# Nanobody recognition of a bacterial HD-GYP domain-containing protein

This site on a bacterial HD-GYP domain-containing protein mixes aliphatic and aromatic side chains with charged ones, most of them basic. A binder must cover the nonpolar surface while compensating any charged group that it strips of water. Structures and outcomes here are computed, not measured, so every binding effect is a prediction.

Target sequence: MALGDVYDALISRRVYKPPFSHRRAVEIIQEGRGGHFDPQVVDAFIACQEDLRQIALAHANHQDELEALEQTDDRRLTYSR

Starting nanobody: QVQLVESGGGSVQAGGSLRLSCAASGVTDGIFEMGWFRQAPGKQREFVAAIDVGDGDTYYADSVKGRFTITRDNAKNTMYLQMDSLKPEDTAVYYCNADGINEGGHIAEYWGQGTQVTVSS

Here is the predicted structure of the unmutated complex.
Amino acid sequence: MALGDVYDALISRRVYKPPFSHRRAVEIIQEGRGGHFDPQVVDAFIACQEDLRQIALAHANHQDELEALEQTDDRRLTYSR
Amino acid sequence: QVQLVESGGGSVQAGGSLRLSCAASGVTDGIFEMGWFRQAPGKQREFVAAIDVGDGDTYYADSVKGRFTITRDNAKNTMYLQMDSLKPEDTAVYYCNADGINEGGHIAEYWGQGTQVTVSS
């Protein structure tokens, strides 16, 4: 499975859960580096993450997905602290 | 291949307390978030609380802030929900939930079987 598919799953709305923000999705992928994910694949993903964010913005179907992708400085948009 | 098992549900009078536990077993090293959801009869399942496995940040629904506390014991792969100042409105089946990366590198979501919490007025 390509990391693009993992990223897309994280920033997509789920039945009971809001999407993760772009920043949090990237953090989750980075945390898997060297374990669940090949380090070289993670490094390639990091290098092109803005391109992936732009592709996701073009295909977002819900308001909270748009907000999560546009709010790059927030860890998570819809859960309160 | 993650199993989540809830415990600690039961009946209590309003103003009382309960502590729920959720034990995770199986291939748990990919879990990055755990949480609690609840569902009252005839209503949609709703978010209660979540905890980030990495940094320990916690999140709460507005309706439970200040009354419920989520914690996690990393060594035991067990999450807890301390529920204080319980109200009849908290009556629901409470579900443990986890998000993780499975061995195939895919995002997976796991749910427990649910535990009933009943708060009498």
């Amino acid at each position: 499975m390509a990391l693009g598919d993992v990223y897309d799953a994280l920033i997509s709305r789920r039945v009971y859960k809001p999407p993760f923000s772009h920043r949090r999705a990237v953090e989750i992928i980075q945390e898997g580096r060297g374990g669940h994910f090949d380090p070289q694949v993670v490094d390639a993903f990091i290098a092109c993450q803005e391109d992936l964010r732009q592709i996701a913005l073009a295909h977002a179907n819900h308001q909270d997905e748009l907000e999560a992708l546009e709010q790059t400085d927030d860890r998570r948009l819809t859960y309160s602290r | 291949q993650v199993q989540l098992v809830e415990s600690g549900g039961g009946s209590v009078q309003a103003g009382g307390s309960l502590r729920l536990s959720c034990a995770a077993s199986g291939v748990t090293d990919g879990i990055f978030e755990m949480g609690w959801f609840r569902q009252a009869p005839g209503k949609q399942r709703e978010f209660v609380a979540a905890i980030d496995v990495g940094d320990g940040d916690t999140y709460y629904a507005d309706s439970v802030k200040g009354r419920f506390t989520i914690t996690r014991d990393n060594a035991k792969n067990t999450m807890y929900l301390q529920m204080d100042s319980l109200k009849p409105e908290d009556t629901a089946v409470y579900y443990c939930n986890a998000d993780g990366i499975n061995e195939g590198g895919h995002i997976a979501e796991y749910w427990g079987q649910g535990t009933q919490v009943t708060v009498s007025s």

Initially, binder Phe32 rests on target Leu10, Phe20 and Ile28, and binder Ile107 on target Val6, Ala9 and Leu10. Acidic binder residues meet target Arg14, Lys17, Arg24 and Arg76, while the framework touches target Tyr16 and Tyr79. Each step mutates the current lead, the best design so far.

Step 1. D57Q with Y59S is predicted to be harmless, but does not displace the starting design. In CDR2, Gln57 reaches target Arg75, as does binder Asp52, while Ser59 gives up most of the tyrosine's packing on target Arg76 and Tyr79. Gain and loss may cancel.

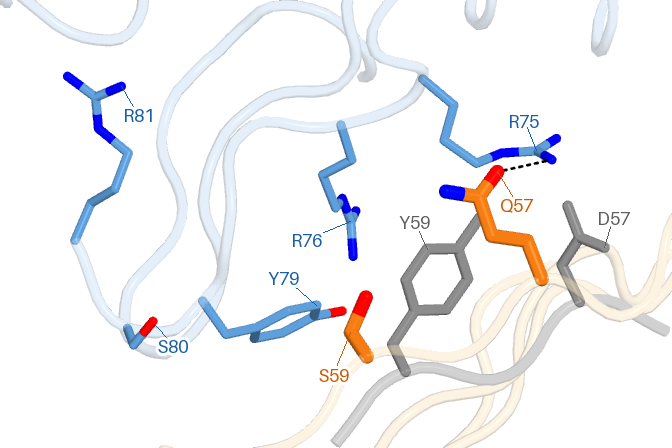
Y59S and D57Q near target Arg75, Arg76 and Tyr79, with old side chains gray, new ones orange and target residues blue. In every panel, a dashed line is a polar contact in that particular model; the text goes by what most predictions agree on, which may be fewer bonds.

Step 2. F32N, T58R and E109I rank far worse and are discarded. The variant cannot be placed reliably on the target. Binder position 58 had no stable contact, so the likelier causes are a small amide replacing Phe32 on the hydrophobic patch, or a nonpolar residue facing target Lys17.

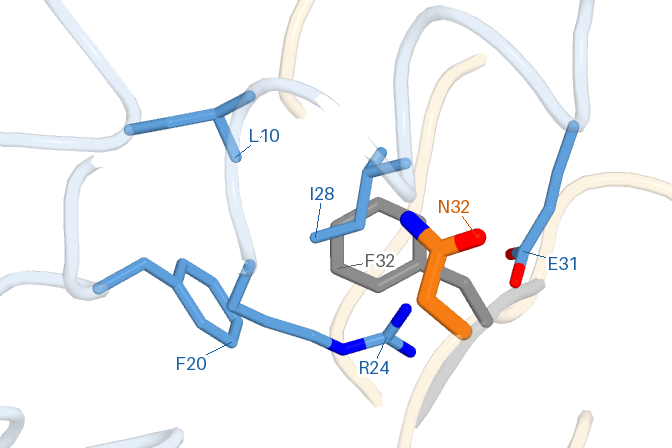
F32N beside target Leu10, Phe20 and Ile28.

Step 3. With E33R and V53A the modelled interaction gets weaker, and the current lead stands. Binder Glu33 paired with target Arg76; Arg33 instead lies against target Lys17 and Phe20. The nanobody shifts, losing framework packing on target Tyr16. Binder position 53 makes no lasting contact either way, so charge repulsion at 33 is the more plausible cause.

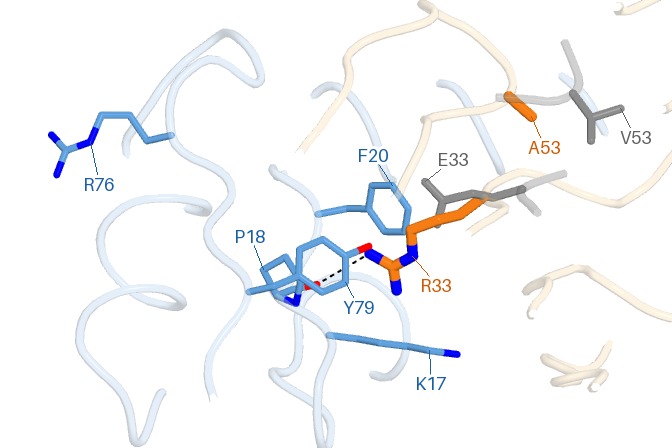
E33R and V53A with target Lys17, Phe20 and Arg76.

Step 4. D29T and D55L leave the ranking essentially unchanged and are not kept. Binder position 29 still only grazes target His36. Leu55 adds packing on target Arg24 and Arg75, but a nonpolar contact with these flexible, charged side chains apparently offers little.

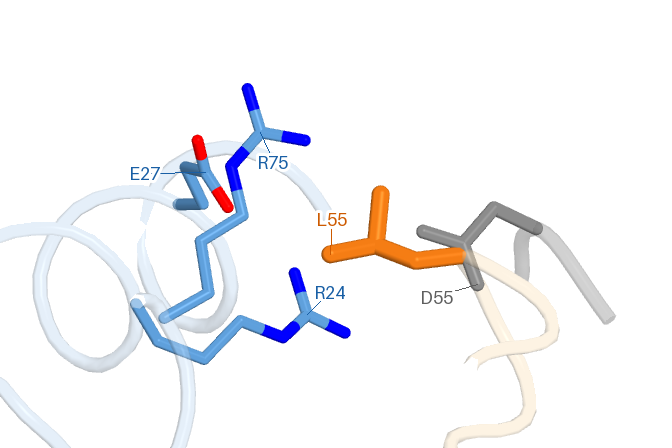
D55L near target Arg24, Glu27 and Arg75.

Step 5. G30Y, Y59A and E109N rank better, giving a new current lead. In CDR1, Tyr30 packs against and hydrogen-bonds to target Glu31, which glycine did not reach. Binder Ala59 sits on target Leu77 and Tyr79. Binder Asn109 surrenders the salt bridge to target Lys17, but binder Glu33 switches there from target Arg76. The tyrosine may drive the gain, though it is not tested alone.

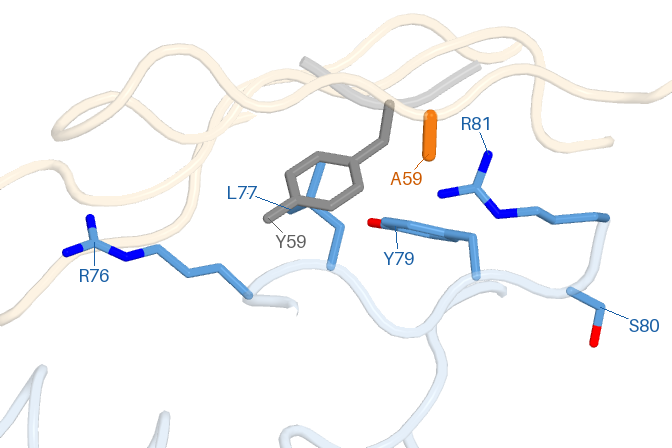
Y59A beside target Arg76, Leu77 and Tyr79.

Step 6. D29S, Y30G and D99K make a far poorer predicted binder, which is dropped. No dependable binding mode emerges. Besides removing the new tyrosine, the mutations put a positive charge where binder Asp99 bridged target Arg14 and Lys17, probably turning attraction into repulsion.

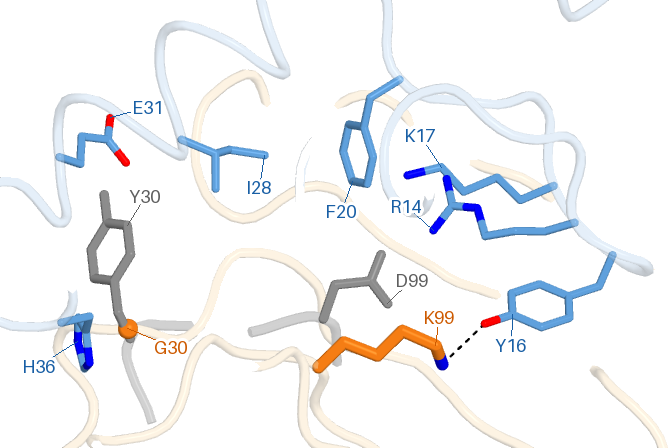
D99K and Y30G with target Arg14, Lys17 and Glu31.

Step 7. G54S with G105S is predicted to be helpful, and both are carried forward. The glycines had only skimmed the surface. Binder Ser54 now hydrogen-bonds to target Arg76, while Ser105 in CDR3 bonds to the backbone of target His36 and rests on target Phe37. Small hydroxyl side chains seem to fill these gaps without crowding.

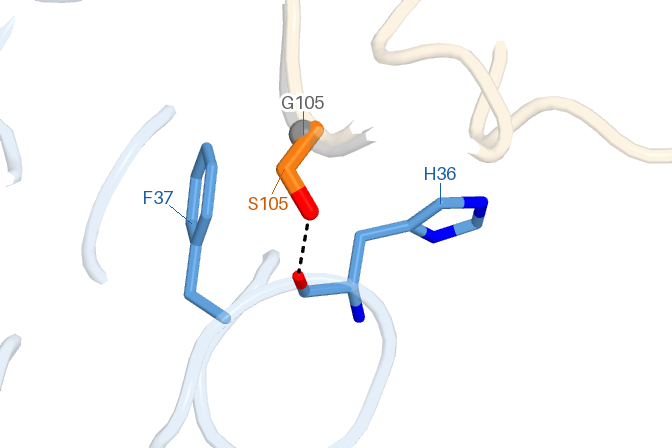
G105S against target His36 and Phe37.

Step 8. T28V, S105M and I107L score below the current lead and are set aside. Binder Met105 spreads over target Ala2, Leu3, Val6 and Phe37, yet binder positions 28 and 105 lose their hydrogen bonds to target His36, and binder Leu107 misses target Val6. The added nonpolar contact apparently cannot repay these losses.

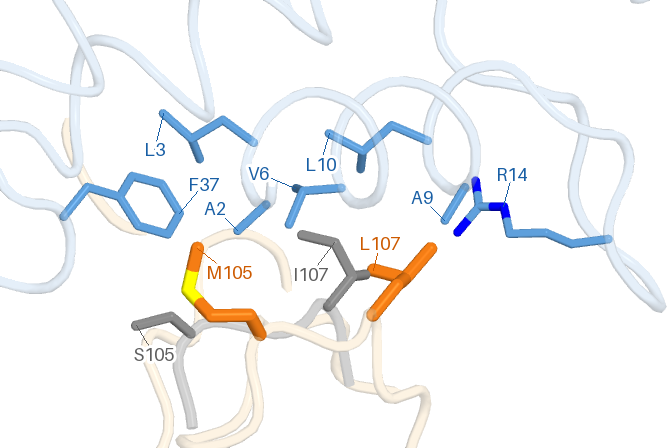
S105M and I107L near target Leu3, Val6, Leu10 and Phe37.

Step 9. D55Y, I101Y and I107L rank far worse and are rejected. Binder Tyr55 trades the salt bridge that Asp55 has by now formed with target Arg76 for packing nearby, and binder Ser54 also releases that arginine. Binder Tyr101 extends to target Ile28, while Leu107 again leaves target Val6. The larger rings may disturb more than they add.

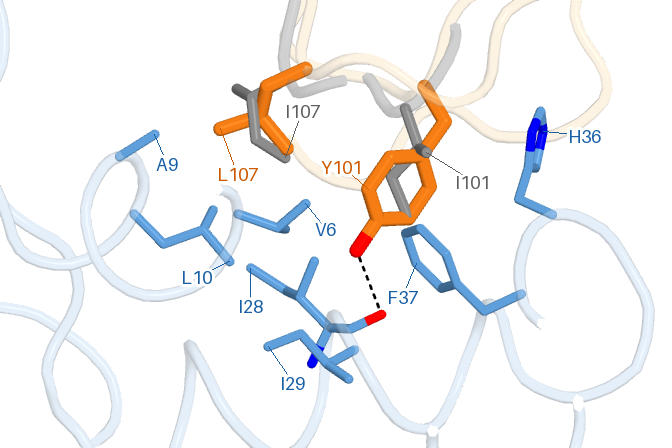
I101Y and I107L with target Val6, Ile28, His36 and Phe37.

Step 10. F32M, D99Q and I107K are predicted to be very harmful, so the current lead stays. With the variant's placement uncertain, only the old contacts offer clues. Glutamine lacks the charge that matched target Arg14 and Lys17, methionine removes an aromatic ring, and lysine brings a charge to the target's nonpolar Val6, Ala9 and Leu10.

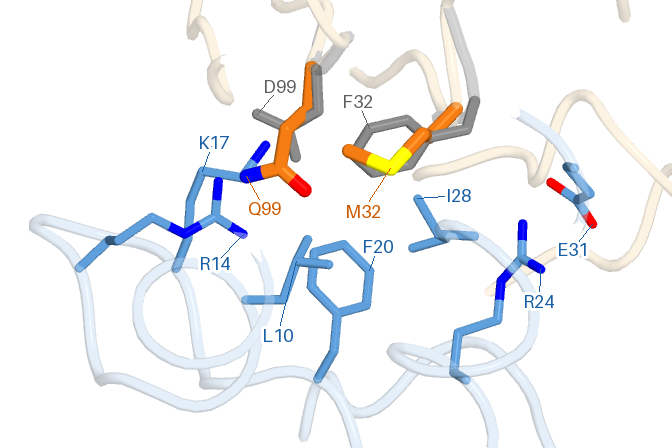
F32M and D99Q laid onto the earlier pose, near target Arg14, Lys17 and Phe20.

Step 11. F32W, E33F and D99V score far below the current lead and are abandoned. No convincing complex is modelled. The mutations remove the carboxylates serving target Lys17 and Arg14, presumably leaving those charges uncompensated, and tryptophan may be too large for the space binder Phe32 filled.

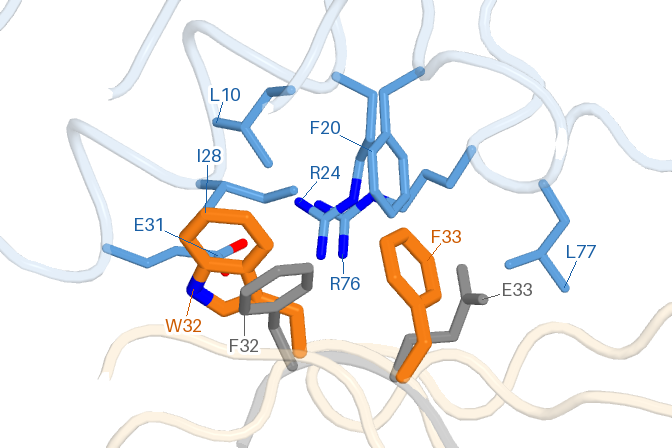
E33F and F32W laid onto the earlier pose, near target Leu10, Phe20 and Leu77.

Step 12. With D57Q and E103R the modelled interaction gets stronger, and this variant becomes the current lead. Where aspartate hardly reached, binder Gln57 hydrogen-bonds to the backbone of target Asp74 and Arg76. Binder position 103 stays marginal, so the longer, hydrogen-donating amide is the likelier contributor. D57Q brought no net gain in step 1, suggesting that context or the accompanying mutation matters.

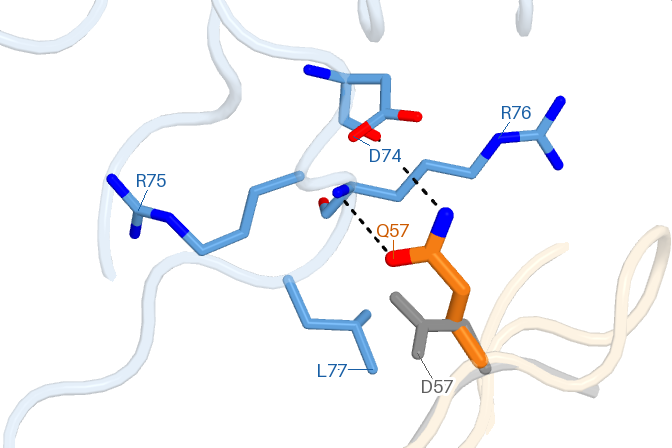
D57Q along target Asp74, Arg75, Arg76 and Leu77.

Step 13. N102T and S105T yield a far poorer predicted binder and are not retained. Binder Thr105 still touches target Phe37 but loses the bond to target His36, from which binder Ile101 also detaches. Binder position 102 had little contact to lose. Threonine's branching at either position may distort CDR3.

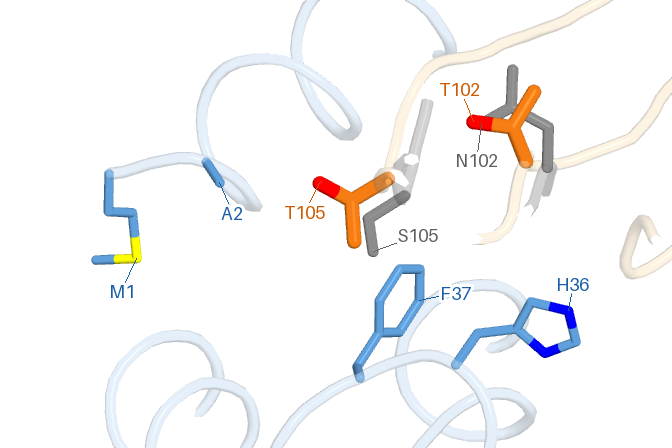
S105T and N102T near target His36 and Phe37.

Step 14. Y30G, F32Y and S105G rank far worse, leaving the current lead in place. The glycines forfeit hydrogen bonds to target Glu31 and His36. Binder Tyr32 covers the same residues as phenylalanine did, so any cost of its hydroxyl cannot be separated from those losses.

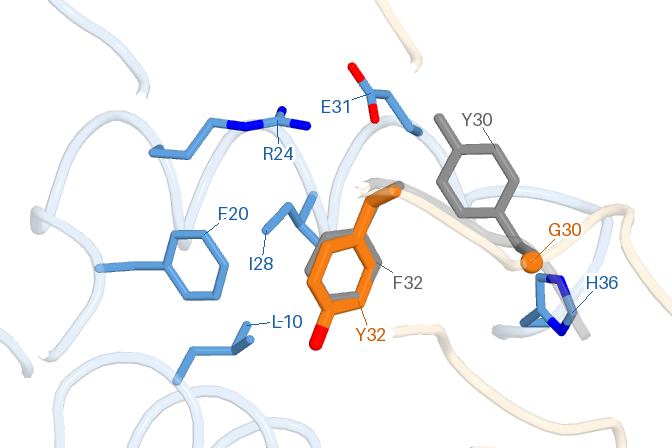
F32Y and Y30G with target Phe20, Ile28, Glu31 and His36.

Step 15. D52S with I107T is predicted to be strongly harmful and is discarded. Binder Ser52 offers just a hydrogen bond to target Arg24, where aspartate formed salt bridges to target Arg24 and Arg76. The smaller binder Thr107 falls short of target Val6. Charge pairing and hydrophobic burial probably both suffer.

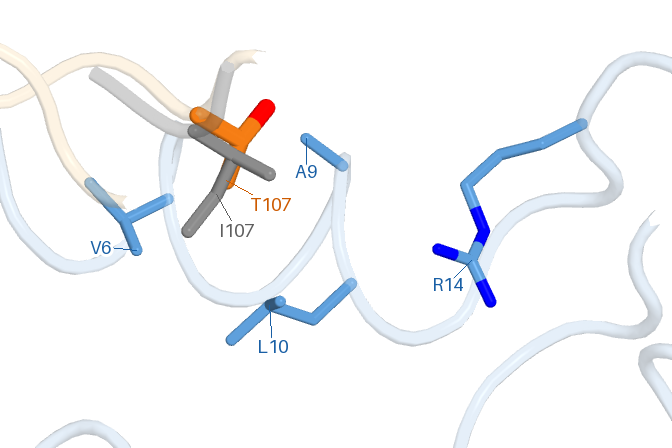
I107T beside target Val6, Ala9 and Leu10.

Step 16. Y30E, E33K and I107T score far below the current lead and are dropped. The complex is too uncertain to read, but like charges plausibly clash: binder Glu30 would face target Glu31, and binder Lys33 would face target Lys17.

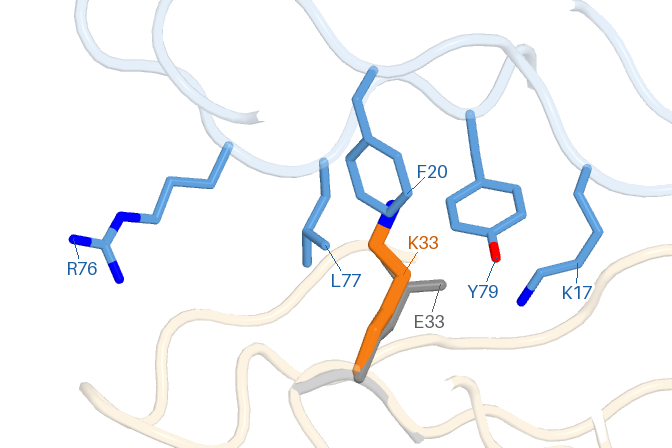
E33K laid onto the earlier pose, near target Lys17, Phe20 and Tyr79.

Step 17. D52N and I101P make the modelled interaction much weaker, and neither is kept. Binder Asn52 resembles aspartate in shape but can only hydrogen-bond to target Arg24, which, as in step 15, suggests that charge matters. Binder Pro101 loses its backbone bond to target His36 and its packing on target Phe37, perhaps because proline constrains the loop and lacks an amide hydrogen.

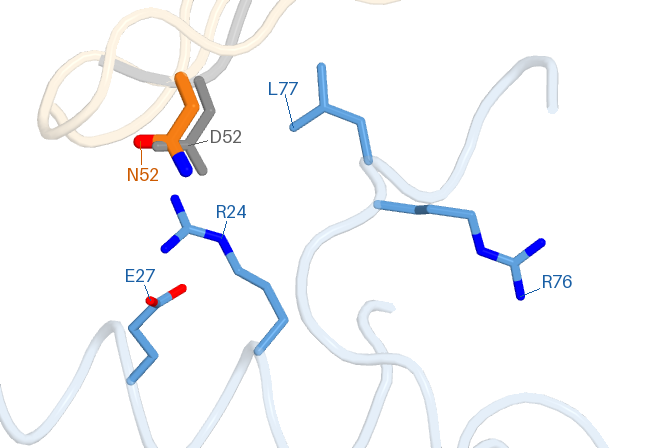
D52N with target Arg24 and Arg76.

The best design overall comes from step 12. It carries G30Y, G54S, D57Q, Y59A, E103R, G105S and E109N, ranks far better than the start, and has a confidently predicted interface.

Final nanobody: QVQLVESGGGSVQAGGSLRLSCAASGVTDYIFEMGWFRQAPGKQREFVAAIDVSDGQTAYADSVKGRFTITRDNAKNTMYLQMDSLKPEDTAVYYCNADGINRGSHIANYWGQGTQVTVSS

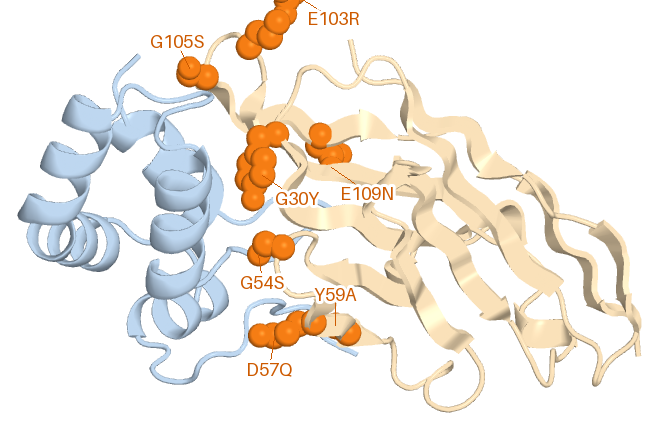
The final complex, with the target pale blue, the binder pale orange and side chains that differ from the start as orange spheres.

The predictions favor a closely fitted hydrophobic core flanked by carboxylates, although every mutation was tested in combination and individual roles remain inferences. Binder Phe32 covers target Leu10, Phe20 and Ile28; binder Ile101 covers target His36 and Phe37; and binder Ile107 reaches target Val6, which leucine and threonine miss. Acidic residues are preferred at binder positions 33 and 99, facing target Lys17 and Arg14, and at 52, facing target Arg24 and Arg76. Framework aromatics cover target Tyr16 and Tyr79.

Around this core, the models favor hydrogen-bonding binder side chains: tyrosine at 30, serine at 54 and 105, and glutamine at 57. The binder's original Tyr59 and Glu109 appear dispensable. The predictions disfavor neutralizing or reversing the central acids, putting polar groups at binder positions 32 or 107, and adding bulk or branching to CDR3 at the expense of its fit against target His36.